The target is a YbaB/EbfC DNA-binding family protein from Planosporangium, and the sequence shown may be just one domain of it.

Target sequence: MQADLAEATACGASRSGRVRARTGPGGGVLGLHIEPAAMGLSPEELAAEVTEAISAAQHAYGVLADKIMAPVLGFRSTIGGPAVG

The starting design, a minibinder of 83 residues: SEEELDAWLGSLFIAFAENWLEVRREMRGEGEEDEEEEDEALFEVFLAVVKAQFPDPETQKTLVRKARRYFRPALAEVRRRLA

Predicted complex (target, then binder):
Amino acid sequence: MQADLAEATACGASRSGRVRARTGPGGGVLGLHIEPAAMGLSPEELAAEVTEAISAAQHAYGVLADKIMAPVLGFRSTIGGPAVG
Amino acid sequence: SEEELDAWLGSLFIAFAENWLEVRREMRGEGEEDEEEEDEALFEVFLAVVKAQFPDPETQKTLVRKARRYFRPALAEVRRRLA
């Protein structure tokens, strides 16, 4: 159970789908994928897309972690990941 | 804690830079050696992401200072990983 959670990762994408992120325990960013088409965005626009993808992946990780732990603990651990940092 | 922030910042930079350099290489093919302008663009976007993730002004100042200090060493490490 704990080993499964430590190895669990989740993915998320920006709403446009141009940026995808993968996160793991503690909200750590394990990987990013930026479509070449997104390279034409302004720095501010690209940063917004990256932030959306990371947030989606962190949310997905929290949902996954809750599903893994709920049968074992008899309660739900809703998105309770630590603050980044 | 500052250690957690440092680890998070480094992890994010590595993931971002690896993808950026990979896509740039695919789009350009072999060729141009003038990478400083592209490295500055990478850094500009990275800073914008950091600021979006940490809206607190004092946290932003600390993270921006750390990023400026470590940008070149971190980028060199990413290039070594991709080589």

The site combines target strands, carrying Val29, Gly31, Leu32 and Ile34, with helical stretches running from Pro36 to Gln58. The binder faces it with its first two helices. Every complex here is a model, and every binding outcome is a prediction drawn from such models, with nothing measured. Each mutant is made from, and compared with, the best design so far, called the template.

## Mutant 1: position 16

Problem: Does p.Phe16Leu represent an improvement in predicted binding to the target?

Solution: Yes, an improvement, and this mutant becomes the template. In the binder's first helix, Phe16 lies against target Leu32 and Ile34, whereas Leu16 keeps only Leu32. Binder Ala15 now reaches Leu32 too, and binder Gln53 gains a hydrogen bond to target Gln58. The smaller side chain may let the helix settle more comfortably against the strand.

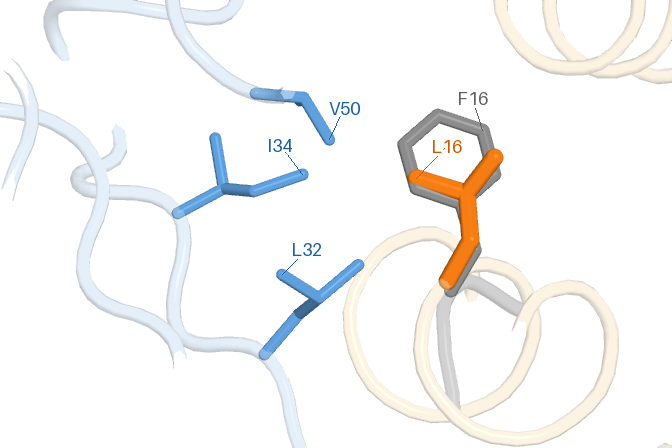
The change p.Phe16Leu beside target Leu32, Ile34 and Val50, with the old side chain in gray, the new one in orange and target residues in blue. Throughout, dashed lines are the polar contacts of just the one model drawn; the text follows the consensus of the predictions, so the two can differ.

## Mutant 2: positions 44 and 53

Problem: Would the binder bind better or worse after p.Glu44Tyr/p.Gln53Thr?

Solution: Worse, the prediction says. Both changes are in the second helix. Tyr44 retains the contact with target Pro43 and also touches and hydrogen-bonds to the target's own Glu44. The short Thr53, however, loses the bond to target Gln58 and finds no lasting partner. That loss may outweigh the gain, though the two changes cannot be separated.

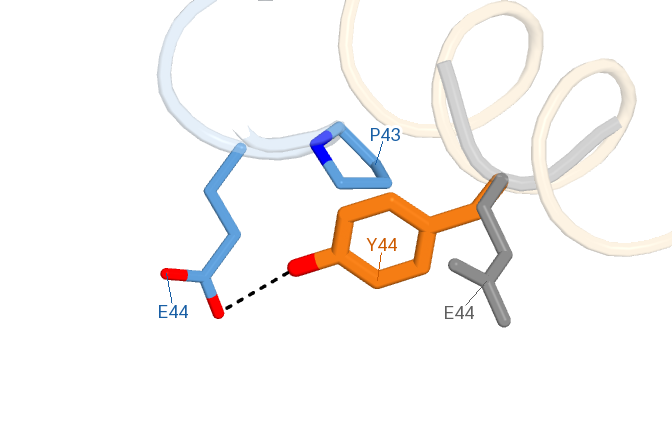
The binder change p.Glu44Tyr with target Pro43 and Glu44.

## Mutant 3: positions 16 and 48

Problem: Does p.Leu16Ile/p.Ala48Arg enhance binding to the target?

Solution: No, predicted binding is essentially unaltered, and the template stays. Ile16 meets target Leu32 just as leucine does. In the second helix, Ala48 only grazes target Ala47, while Arg48 rests against both Ala47 and Glu44. A positive charge beside a glutamate looks attractive, but the pair of changes brings no net benefit.

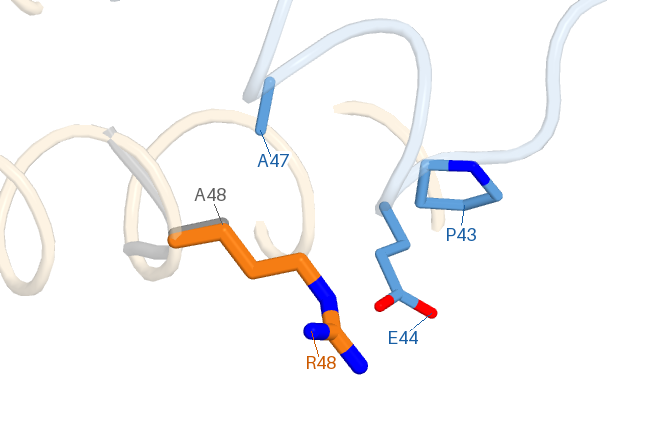
The change p.Ala48Arg with target Pro43, Glu44 and Ala47.

## Mutant 4: position 11

Problem: Is p.Ser11Ala an improvement in binding to the target?

Solution: No; modelled binding is neither better nor worse, so serine stays. Either residue only brushes target Val29 from the first helix, which suggests that the hydroxyl does little at the interface.

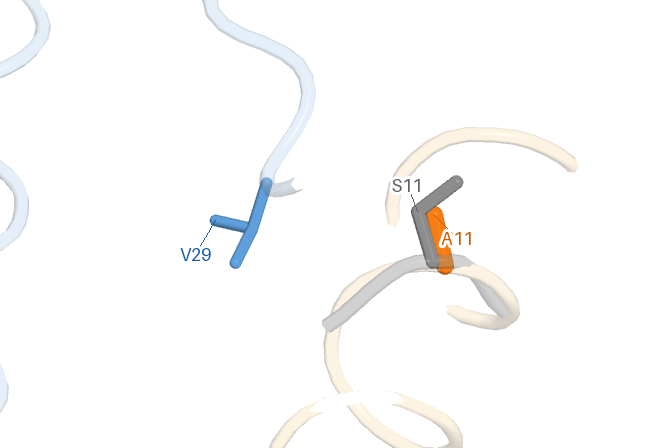
The change p.Ser11Ala near target Val29.

## Mutant 5: positions 15 and 53

Problem: Would binding be better or worse after p.Ala15Gly/p.Gln53Glu?

Solution: Much worse, by prediction. Glu53 still hydrogen-bonds to target Gln58, but Gly15 gives up alanine's contacts with target Gly31 and Leu32. Binder Trp8 loses its hydrogen bond to the target's Gly27 backbone, and binder Asn19 and Val49 lose target Leu32 and Ala47 respectively. A new contact between binder Ala41 and target Pro43 does not compensate. Glycine removes a methyl group and tends to loosen helices, a plausible cause, although the new charge at 53 may also contribute.

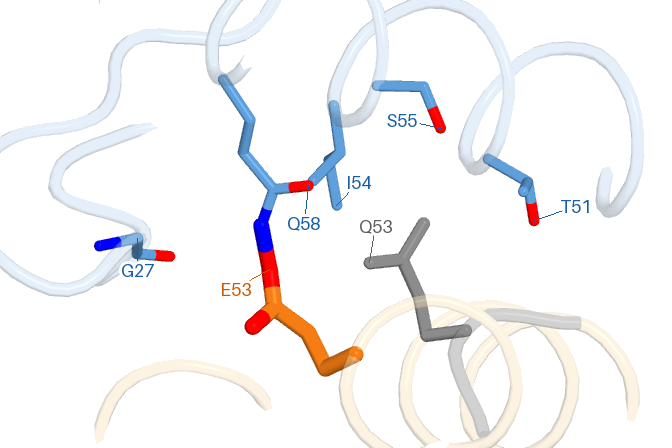
The change p.Gln53Glu with target Gly27, Thr51, Ile54, Ser55 and Gln58.

## Mutant 6: positions 10 and 49

Problem: Does p.Gly10Leu/p.Val49Thr enhance binding?

Solution: No, it reduces predicted binding. Position 10, in the first helix, stays clear of the target with either residue. In the second helix, Val49 touches target Ala47 and Val50, but the more polar Thr49 keeps only Val50. The bond from binder Gln53 to target Gln58 also disappears. This mutant alone cannot tell us which change is responsible.

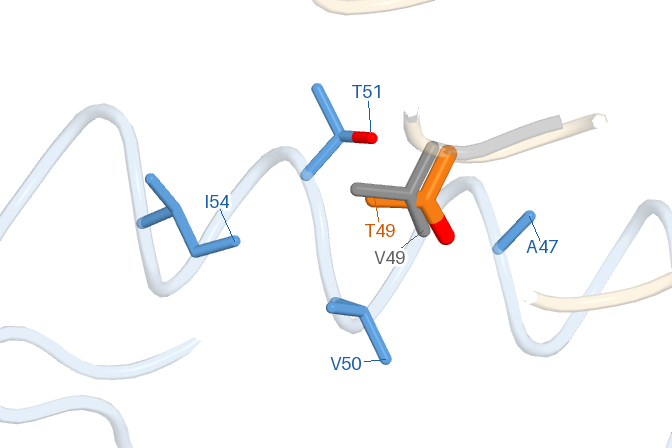
The change p.Val49Thr with target Ala47, Val50, Thr51 and Ile54.

## Mutant 7: position 16

Problem: Does p.Leu16Tyr represent an improvement in binding?

Solution: No, a large predicted regression. Tyr16 reaches target Ile34 as well as Leu32, yet binder Ala15 loses Leu32 and binder Arg24 loses target Met39. The ring probably crowds the helix away from the target, and its hydroxyl may be poorly accommodated among nonpolar side chains. One residue can gain contact at its neighbors' expense.

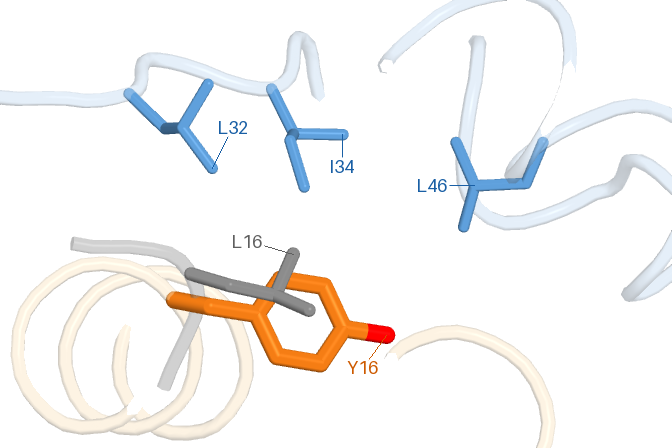
The change p.Leu16Tyr with target Leu32, Ile34 and Leu46.

## Mutant 8: positions 20 and 23

Problem: Would the binder bind better or worse after p.Trp20Tyr/p.Val23Ala?

Solution: Better, in the model, and this becomes the template. Both first-helix side chains shrink. Tyr20 preserves tryptophan's contacts with target Met39 and Leu46. Ala23 keeps Met39 and trades target Pro36 for Ile34, while binder Glu26 picks up Pro36. Binder Asn19 loses its contact with target His33 and its hydrogen bond to the Ile34 backbone. Less bulk may allow a better fit around Met39, but the credit belongs to the pair.

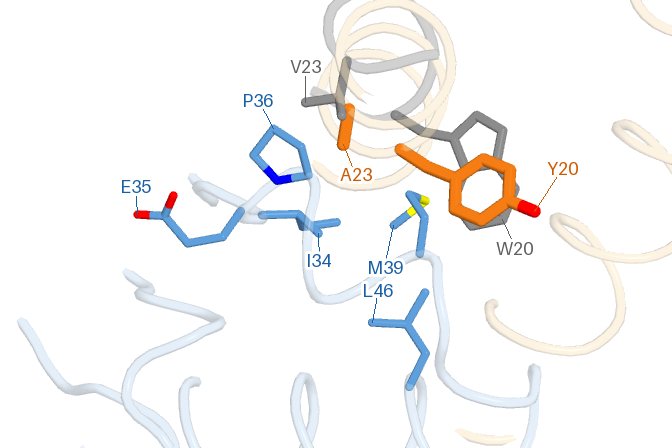
The changes p.Trp20Tyr/p.Val23Ala with target Ile34, Glu35, Pro36, Met39 and Leu46.

## Mutant 9: position 15

Problem: Does p.Ala15Gln enhance binding to the target?

Solution: No, it reduces computed binding. Gln15 makes a hydrogen bond to the backbone of target Leu32, but gives up alanine's close fit against Gly31 and Leu32. Since the target's glycine has no side chain, a helix can approach closely here, and a methyl group seems to suit that gap better than a long polar arm.

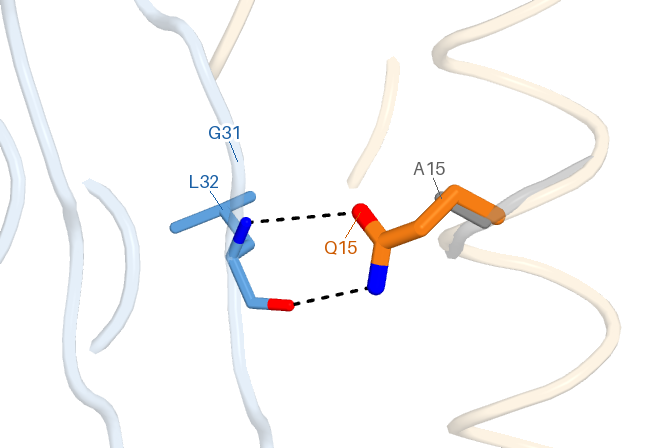
The change p.Ala15Gln with target Gly31 and Leu32, the old binder overlaid on the new pose.

## Mutant 10: position 52

Problem: Is p.Ala52Phe an improvement in binding?

Solution: No, a predicted regression. Ala52, in the second helix, sits against target Thr51, and Phe52 extends this to target Ala47. The added contact does not explain the decline; perhaps the ring is too bulky between two closely spaced helices.

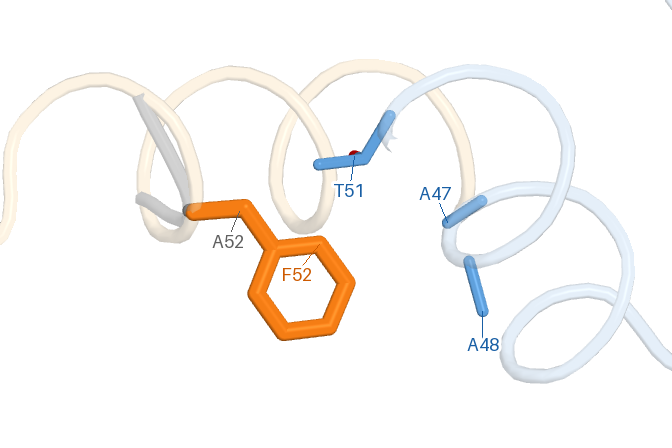
The change p.Ala52Phe with target Ala47, Ala48 and Thr51.

## Mutant 11: positions 12 and 53

Problem: Would binding be better or worse after p.Leu12Phe/p.Gln53Leu?

Solution: Better, by prediction, and this is the new template. In the first helix, Leu12 touches only target Val29, whereas Phe12 also reaches Leu32, Val50 and Ile54, bridging strand and helix. Leu53 exchanges the hydrogen bond to target Gln58 for contact with Thr51 and Ile54, and binder Trp8 gains target Val29. Together the changes appear to bury a continuous hydrophobic patch, though neither is tested alone.

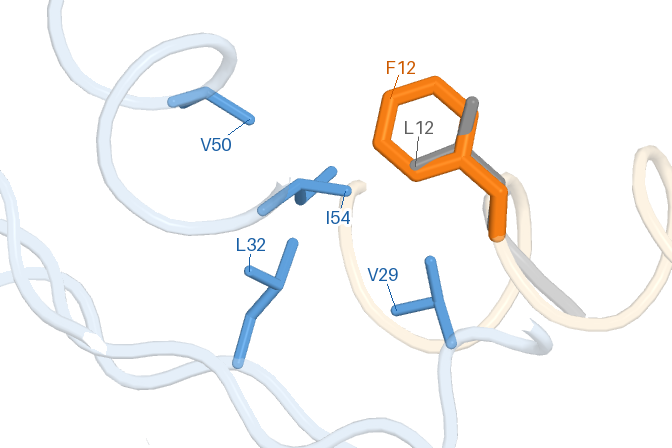
The change p.Leu12Phe with target Val29, Leu32, Val50 and Ile54.

## Mutant 12: positions 27 and 48

Problem: Does p.Met27Ala/p.Ala48Leu enhance binding?

Solution: No, expected binding is about the same, and the template stays. At the far end of the first helix, Ala27 keeps methionine's contacts with target Pro36 and Met39 but loses Ala37. Leu48 leans on target Glu44 and Ala47, as arginine does in mutant 3. Either both positions are tolerant or a loss and a gain cancel.

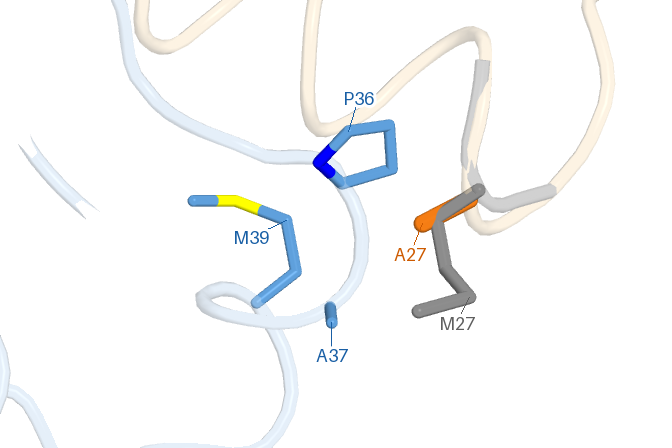
The change p.Met27Ala with target Pro36, Ala37 and Met39.

## Mutant 13: positions 24 and 49

Problem: Does p.Arg24Met/p.Val49Leu represent an improvement in binding?

Solution: No, a large regression in the model. Both positions keep their partners: target Met39 for 24, and target Ala47 and Val50 for 49. The losses lie elsewhere, as binder Trp8 lets go of the target's Gly27 backbone and Val29, and binder Phe12 loses target Leu32. The longer Leu49 may act as a wedge, although Met24 cannot be ruled out.

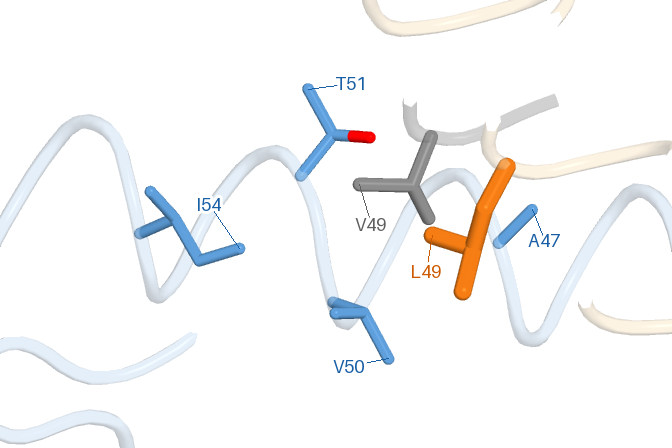
The change p.Val49Leu with target Ala47, Val50, Thr51 and Ile54.

## Mutant 14: positions 19 and 52

Problem: Would the binder bind better or worse after p.Asn19Met/p.Ala52Val?

Solution: Far worse, the prediction says. In this template, Asn19 of the first helix touches target Leu32 and Ile34 and hydrogen-bonds to the Leu32 backbone. Met19 adds target His33 but cannot make that bond. Val52 still meets target Thr51, while binder Ala23 and Leu53 lose target Ile34 and Ile54 respectively. An unpartnered backbone group and extra bulk at 52 could both contribute.

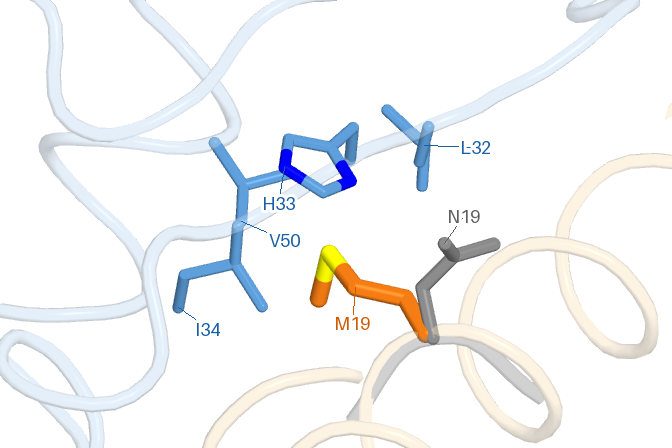
The change p.Asn19Met with target Leu32, His33, Ile34 and Val50.

## Mutant 15: positions 16 and 52

Problem: Does p.Leu16Phe/p.Ala52Tyr enhance binding to the target?

Solution: No, it reduces predicted binding. Phe16 regains target Ile34, and Tyr52 spreads from target Thr51 to Ala47 and Ala48. Meanwhile binder Phe12 loses target Leu32, and binder Ala15 loses both Gly31 and Leu32. Their shares are unknown, but crowding would fit the earlier results with rings at each position.

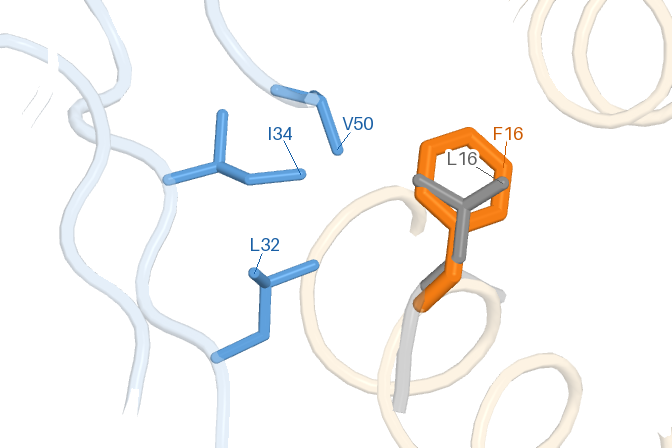
The change p.Leu16Phe with target Leu32, Ile34 and Val50.

## Mutant 16: position 49

Problem: Is p.Val49His an improvement in binding?

Solution: No, a large predicted regression. Val49 nestles against target Ala47 and Val50, but with histidine the binder cannot be placed reliably, so there are no new contacts to interpret. A larger, polar ring probably does not fit this nonpolar spot.

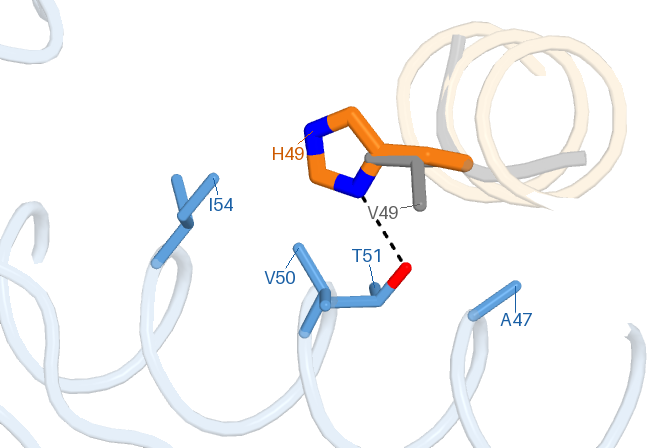
The change p.Val49His with target Ala47, Val50, Thr51 and Ile54.

## Mutant 17: position 49

Problem: Would binding be better or worse after p.Val49Thr?

Solution: Neither; predicted binding is similar, and valine stays. Thr49 again keeps target Val50 and loses Ala47. Threonine has nearly valine's shape, so size seems to matter more here than polarity. This casts suspicion on Leu10 in mutant 6, although that mutant has a different template.

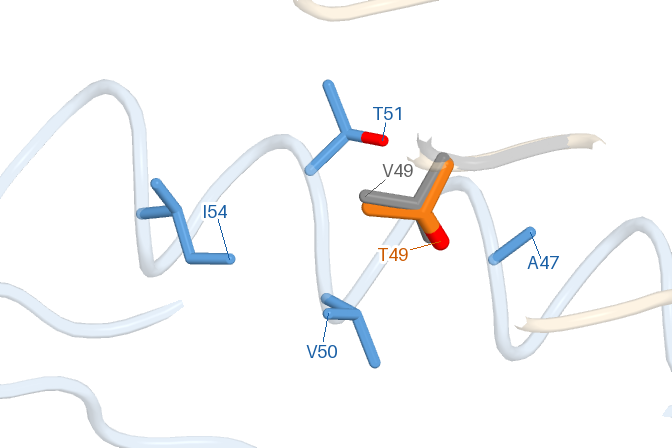
The change p.Val49Thr with target Ala47, Val50, Thr51 and Ile54.

## The resulting design

The best design is mutant 11, which carries p.Leu12Phe/p.Phe16Leu/p.Trp20Tyr/p.Val23Ala/p.Gln53Leu. It is predicted to bind far better than the starting design, and its interface is modelled with confidence.

Final sequence: SEEELDAWLGSFFIALAENYLEARREMRGEGEEDEEEEDEALFEVFLAVVKALFPDPETQKTLVRKARRYFRPALAEVRRRLA

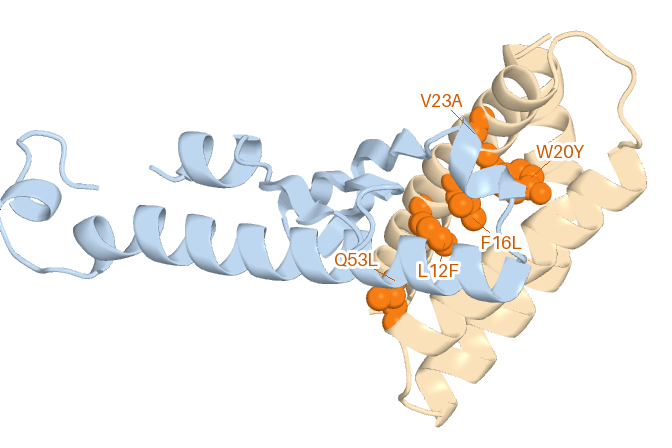
The whole final complex, with the target in pale blue, the binder in pale orange and side chains that differ from the start as orange spheres.

## What this target wants

The predictions favor a mostly hydrophobic binder face, with bulk placed selectively. Phe12 and Leu53, favored as a pair, cover the patch formed by target Val29, Leu32, Val50, Thr51 and Ile54. Along the strands, the favored arrangement has a small Ala15 opposite target Gly31, a medium aliphatic residue such as leucine at 16, and Trp8 and Asn19 hydrogen-bonding to the target backbone. Tyr20 and Ala23, also favored together, fit around target Met39. Facing the target helix, position 49 suits something of valine's size, and position 52 suits alanine.

The predictions disfavor aromatic rings at binder positions 16 and 52, glutamine at 15 and histidine at 49. Glycine at 15, methionine at 19 and leucine at 49 are suspect, though each appears only alongside another change. Changes tried at 11, 27 and 48 offer no net gain. Above all, the models favor side chains that fill the available space while leaving their neighbors in contact with the target's strands.